The binder covered a surface of the Embleya 2'-5' RNA ligase made mostly of loops, together with neighbouring strands and the edge of a helix. It was a helical minibinder of 63 residues.

Target sequence: MGERFVVSALVLLVPDVEQVVEPWRERYDPRVAEGIPAHVTVLYPWLPPTEIAAADLEALGAIAGAQPAMELAFERIGQFHRGLWLAPDPADPVLRLIEAVTDRWPDCLPYGGAYLDDPDDVGPHLTVALGQDAEELRALAEEVTTRLPLTTRVAGLDLVVGDEDGNWSLRESFPFAPRGTPTRD

Starting binder, the first baseline: MRLLKPMERAYEYLKKNDPESAEEFKEILEEYKKALAGGSPEIEELRERYYEFVDEYFKFGGL

Modelled complex:
Amino acid sequence: MGERFVVSALVLLVPDVEQVVEPWRERYDPRVAEGIPAHVTVLYPWLPPTEIAAADLEALGAIAGAQPAMELAFERIGQFHRGLWLAPDPADPVLRLIEAVTDRWPDCLPYGGAYLDDPDDVGPHLTVALGQDAEELRALAEEVTTRLPLTTRVAGLDLVVGDEDGNWSLRESFPFAPRGTPTRD
Amino acid sequence: MRLLKPMERAYEYLKKNDPESAEEFKEILEEYKKALAGGSPEIEELRERYYEFVDEYFKFGGL
């Protein structure tokens, strides 16, 4: 039984944070629960899986290898319409990574270009809940706040692929440069 | 704010990557083009249909 992958994405997986937010995500984001663990999206959609060439994977490796490992704190929380999200601090390393990948693949428009010029862009974020009423989100935000800040070390860029059934899997991880580790040269 | 440019970008993505969704989206795009050209009062309802579609496709069902 061969799998057919129809979409790809570049994300930062945050398993330490997932351990804390998983109960909320499973309860309040059932459409994402079949997808990938807690993450910060770098570029979605990326290249169609059948069009990913060896040079593209080499470019991802080079982009990731130019980044130091990131120490991120999720302390800023926001509600936007029907969603609850956590924002990483500092944001600049994540933004620079986003710029590096979008510059390298300028034809991979975030969300297909559907939100081009949208003034409500919240920047890099980790989604906890989607499709909920404002009152439910406010109550959830109070509960989530008792667990903030959530800190983690992010050591790589992750390529994930989605199949025709909407299931996502990790295809490859691209390590960042070690943070705070002296070079051996 | 005119949505024609984002709609055409999203349509190009959908045609390549999800033709069935592209066919559903095309009705919204064609109606928006007509409303925009004619100055129709329907334009705001079509903006709402657009965001409902793309939110469901990209933000709520994806990454």

All structures and outcomes below were computed, and none was checked by experiment.

## Variant 1

With Lys5Leu, Ala10Val, Tyr57His and Phe58His, the binder was predicted to bind far more loosely. No reliable placement emerged. In helix 3, Phe58 had rested against target Tyr44, Tyr111, Gly112 and Ala114, a patch that may suit polar histidine poorly, although any of the edits could have contributed.

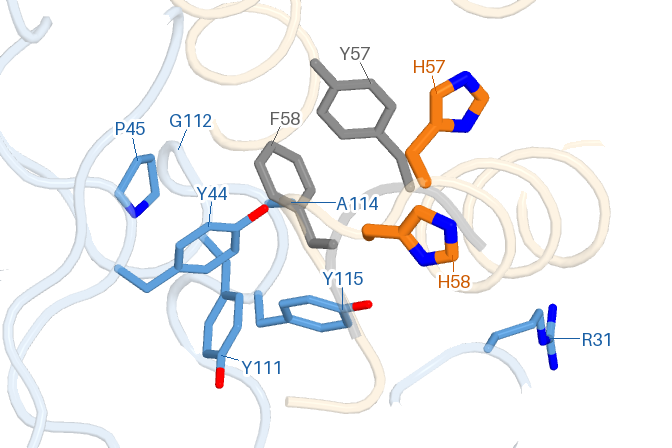
Phe58His and Tyr57His overlaid on the baseline pose near target Tyr44 and Tyr111, with old side chains gray, new ones orange and target residues blue. Here and below, any dashes link polar atoms that lie close in one sampled model; the text follows the consensus of the predictions, so the two can differ.

## Variant 2

Judged against the baseline, the Lys5Glu and Pro6Ala variant had a firmer predicted hold. In helix 1, Glu5 gave up a marginal contact with target Leu116, and Ala6 only brushed the Gly113–Asp117 loop that proline had leaned on. Binder Leu3 and Tyr51 gained contacts with target Asp117, suggesting that the loop seated better. Both edits entered the baseline.

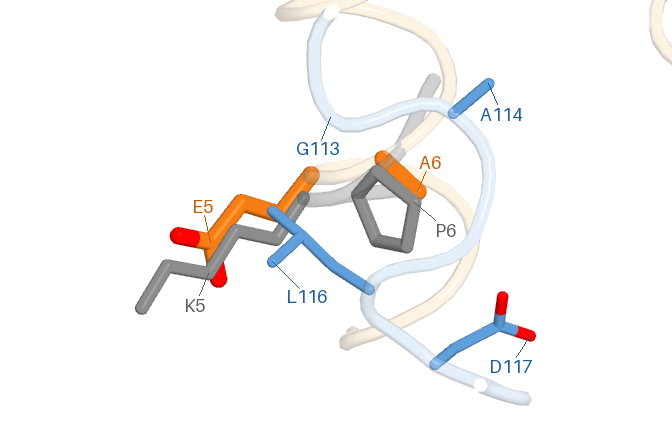
Pro6Ala and Lys5Glu beside target Gly113, Ala114, Leu116 and Asp117.

## Variant 3

For Ala6Lys with Asp55Tyr, the modelled interface bound much worse. The docking became uncertain. Lysine may have crowded the target loop beside helix 1, while tyrosine replaced a helix 3 aspartate that had hydrogen-bonded to target Tyr115 through both backbone and side chain.

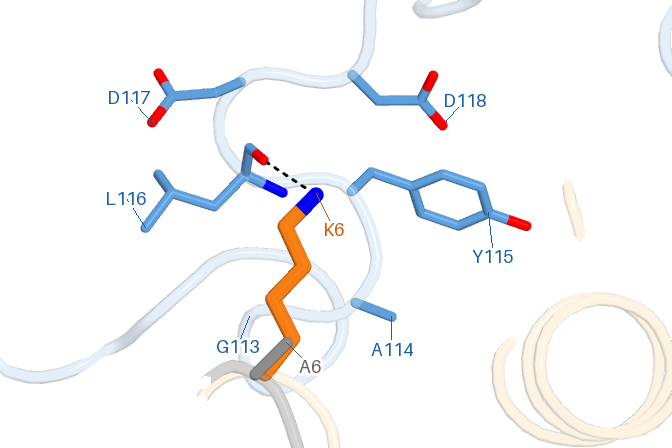
Ala6Lys beside the target loop from Gly113 to Asp118.

## Variant 4

The Ala6Leu and Phe58Ala variant was predicted to be far looser than the baseline. It had no well-defined binding position. Alanine removed the ring that had covered target Tyr44, Pro45, Tyr111 and Ala114, probably leaving a gap, and leucine added bulk beside the target loop.

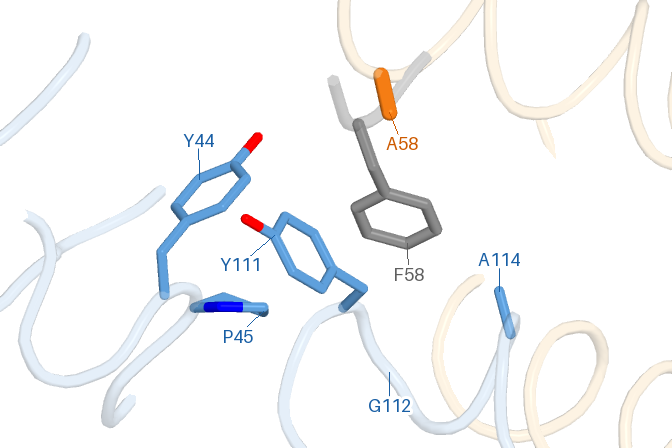
Phe58Ala superimposed on the baseline pose near target Tyr44, Pro45 and Tyr111.

## Variant 5

Given Arg2Tyr and Phe58Tyr, predicted binding dropped. Tyr2 in helix 1 lay more closely against target Asp117 than arginine had. Tyr58 lost target Pro45 but hydrogen-bonded to the Tyr111 backbone, and binder Glu56 gained a salt bridge to target Arg31. These largely added contacts did not explain the decline.

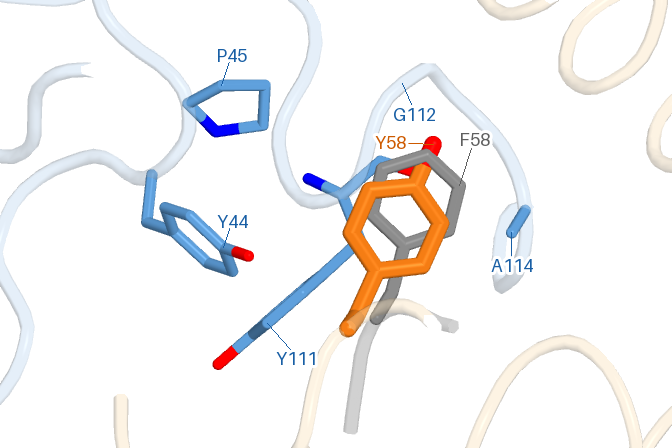
Phe58Tyr among target Tyr44, Pro45, Tyr111, Gly112 and Ala114.

## Variant 6

The variant carrying Val54Ala, Asp55Glu, Phe60Arg and Leu63Gln was expected to bind much more weakly. In helix 3, positions 54 and 55 lost their hydrogen bonds to target Tyr115, and Arg60 abandoned target Leu130 and Arg31. Terminal Gln63 kept part of leucine's packing and hydrogen-bonded to target Arg31 and His39, apparently too little compensation.

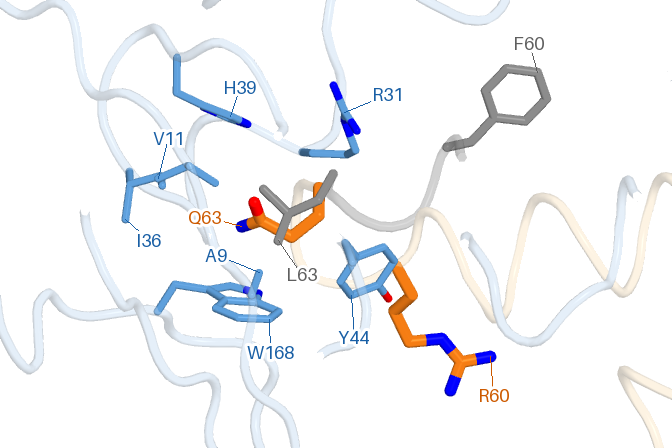
Leu63Gln and Phe60Arg near target Arg31, His39, Tyr44 and Trp168.

## Variant 7

With Lys16Tyr and Leu63Ile, the binder was predicted to bind about like the baseline. In helix 1, Tyr16 replaced a salt bridge to target Glu51 with a hydrogen bond and packing. Ile63 made fewer contacts than leucine but still met target Ile36, Tyr44 and Trp168, so both substitutes plausibly filled similar roles. Neither was kept.

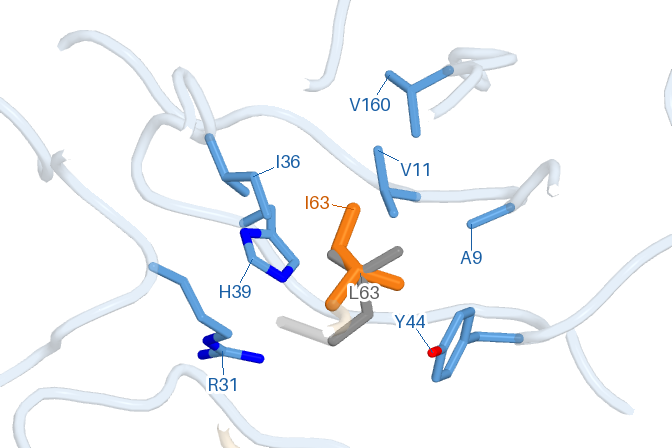
Leu63Ile near target Ile36, His39 and Tyr44.

## Variant 8

Against the baseline, the Ala6Val, Tyr51Asp, Phe58Ser and Leu63Lys variant had a far looser computed hold. No dependable complex was obtained. Helix 3 lost two rings, including Tyr51, which had contacted target Tyr115 and Asp117. Lysine also put a charge where leucine had met target Ala9, Tyr44 and Trp168, a presumably poor match.

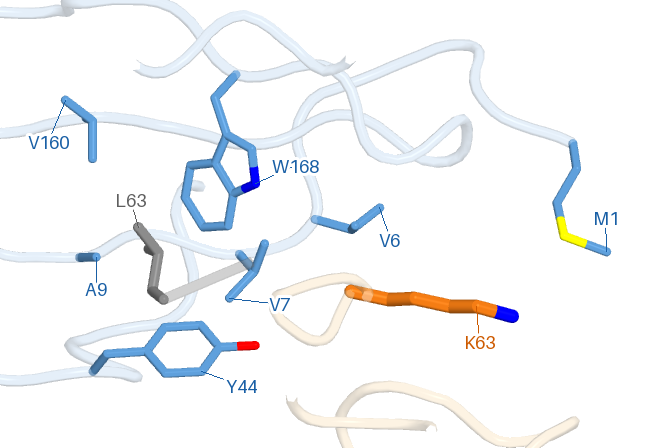
Leu63Lys laid over the baseline pose near target Ala9, Tyr44 and Trp168.

## Variant 9

For Ala6Leu, Ala10Ser, Tyr13Gln and Tyr57Leu, the predicted interface bound much worse. Its geometry was unresolved. In helix 1, Ala10 had sat against target Ala114, and Tyr13 against Pro45 and Gly112. Polar replacements may have weakened this packing, though the enlarged residue 6 was also suspect.

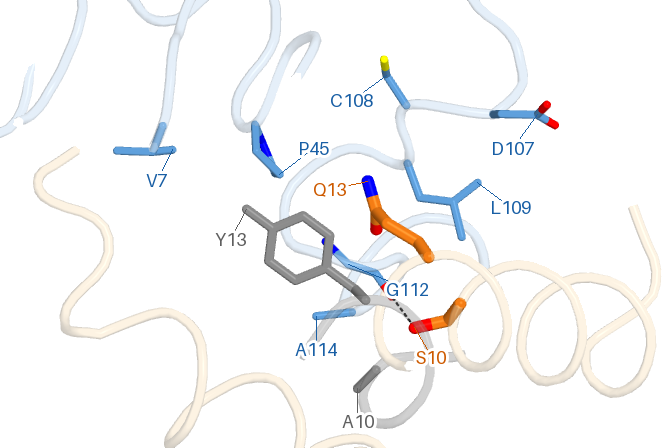
Tyr13Gln and Ala10Ser near target Pro45, Gly112 and Ala114.

## Variant 10

The Val54Pro and Phe58Met variant was modelled as far looser than the baseline. It could not be placed with confidence. Val54 had packed against target Ala114 and Tyr115, with a backbone hydrogen bond to the latter. Proline probably distorted helix 3, and flexible methionine lacked phenylalanine's flat face.

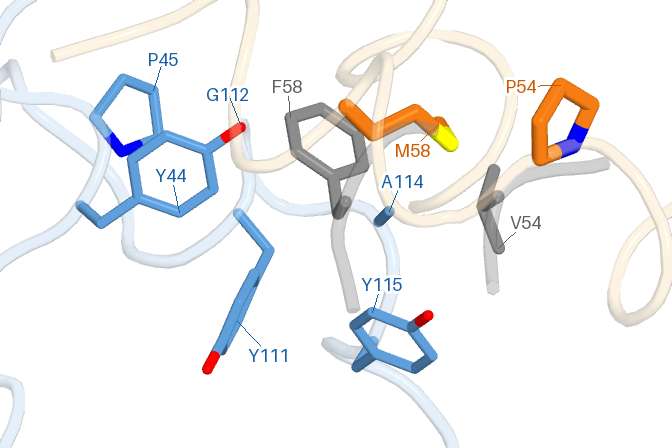
Phe58Met and Val54Pro overlaid on the baseline pose near target Tyr44, Ala114 and Tyr115.

## Variant 11

Given Arg9Ala, Lys34Val, Tyr50His and Lys59Ile, predicted binding rose. In helix 3, Ile59 retained target Tyr111 and Tyr115, reached Leu130 and gained a backbone hydrogen bond to Arg31; these mostly nonpolar neighbours plausibly preferred isoleucine to lysine. His50 preserved the hydrogen bond to the target Ala114 backbone. Binder Ala9 traded target Leu109 and Leu116 for Gly113, while position 34 in helix 2 stayed off the interface. All four edits entered the baseline, their separate effects unknown.

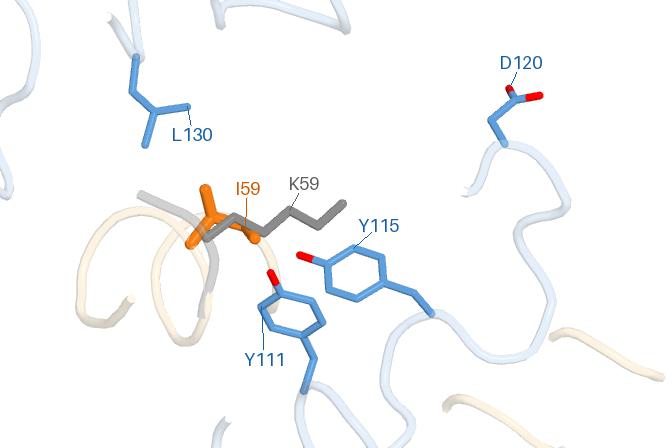
Lys59Ile beside target Tyr111, Tyr115 and Leu130.

## Variant 12

The Tyr51Glu and Ile59Ala variant was expected to bind much more weakly. Binder Glu51 hydrogen-bonded to target His81 in place of tyrosine's contacts with Tyr115 and Asp117. Ala59 only grazed target Arg31 and Leu130. Binder Arg47 and His50 also lost their bonds to target Asp117 and Ala114, suggesting that helix 3 had loosened from the loop.

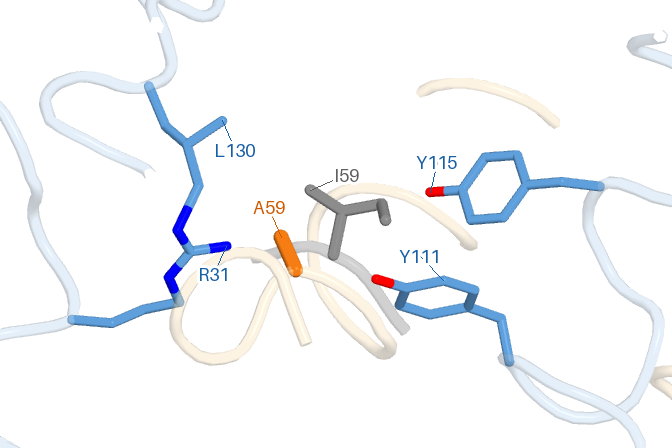
Ile59Ala near target Arg31, Tyr111, Tyr115 and Leu130.

## Variant 13

With Tyr13Ala, Lys16Glu, Tyr51Trp and Phe58Tyr, the binder was predicted to bind far more loosely. No trustworthy arrangement appeared. Ala13 removed the ring from target Pro45, Glu16 probably repelled target Glu51, and Trp51 lacked the hydroxyl suited to bonding with target Asp117.

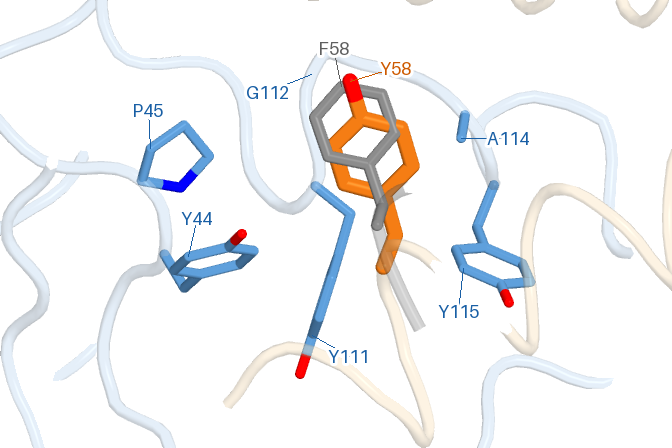
Phe58Tyr near target Tyr44, Tyr111 and Ala114.

## Variant 14

Judged against the baseline, the Lys16Gln, Tyr51Leu, Phe58Asn and Leu63Lys variant had a much looser predicted hold. Its placement was unreliable. The edits removed the charge pairing with target Glu51 and the ring on target Tyr115, and put polar groups at positions 58 and 63, where hydrophobic residues had flanked target Tyr44.

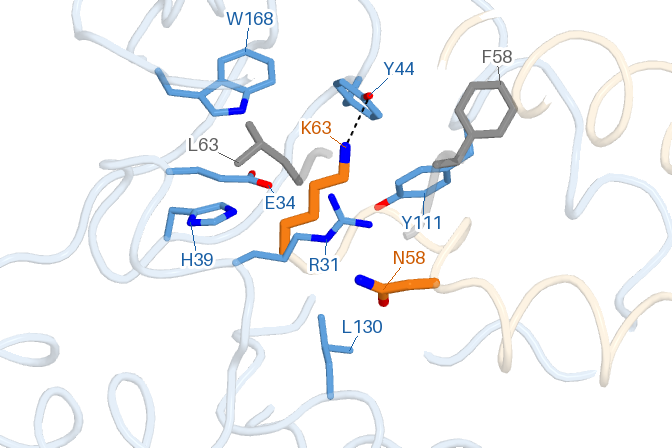
Leu63Lys and Phe58Asn near target Tyr44, Tyr111 and Trp168.

## Variant 15

For Ala6Ile, Lys16His, Tyr57Ile and Leu63Met, the computed interface bound far worse. The docking was again ambiguous. Ala6 had fitted against target Leu116 and Asp117, perhaps leaving no room for isoleucine. Mostly neutral histidine was also a poorer charge partner for target Glu51, while the other edits altered residues beside target Tyr44.

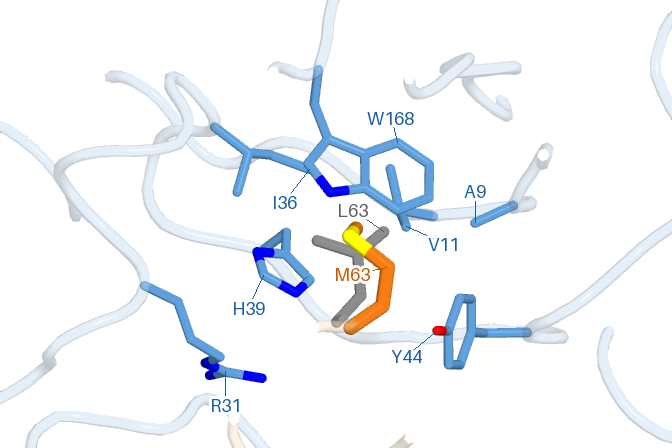
Leu63Met near target Ala9, Tyr44 and Trp168.

## Variant 16

The Met7Phe, Ala9Asn, Ala10Val and Glu12Ala variant was predicted to be looser than the baseline. Positions 7 and 12 stayed off the interface, Asn9 exchanged target Gly113 for Leu109, and Val10 kept alanine's contacts. Binder Ala6 lost target Asp117 and Tyr13 lost target Gly112, so the larger side chains may have nudged helix 1.

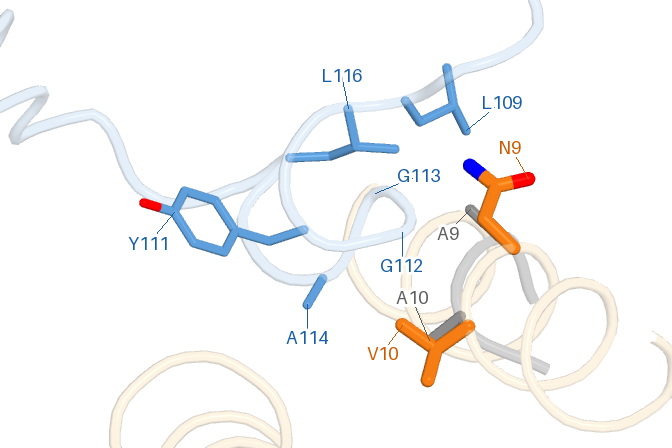
Ala9Asn and Ala10Val beside target Leu109, Gly112, Gly113 and Ala114.

## Final design

Variant 11 was the best overall, predicted to bind far better than the start through a confidently modelled interface. It carried Lys5Glu, Pro6Ala, Arg9Ala, Lys34Val, Tyr50His and Lys59Ile.

Final sequence: MRLLEAMEAAYEYLKKNDPESAEEFKEILEEYKVALAGGSPEIEELRERHYEFVDEYFIFGGL

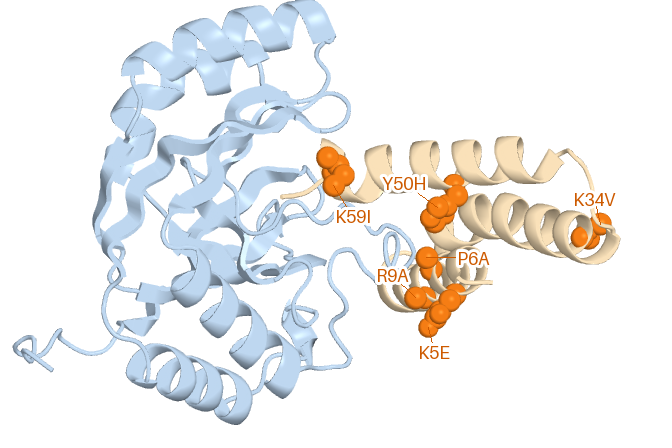
The final complex, with the target pale blue, the binder pale orange and side chains that differ from the start as orange spheres.

The predictions favored a binder that clasped the target's Tyr111–Asp117 loop between two helices. Helix 1 did best with small residues at 6, 9 and 10, an aromatic Tyr13 on target Pro45, and a partner for target Glu51 at 16, lysine or possibly tyrosine. Helix 3 supplied hydrogen bonds through His50, Tyr51 and Asp55, and a salt bridge through Arg47. Its hydrophobic Val54, Phe58, Ile59 and Phe60, with terminal Leu63, covered target Tyr115, Tyr111, Leu130, Tyr44 and Trp168.

The predictions disfavored replacing Phe58 or Tyr51, enlarging Ala6, shrinking Ile59, placing proline within helix 3, and introducing charge at 60 or 63. Because every variant combined edits, these preferences remained inferences from the overall pattern.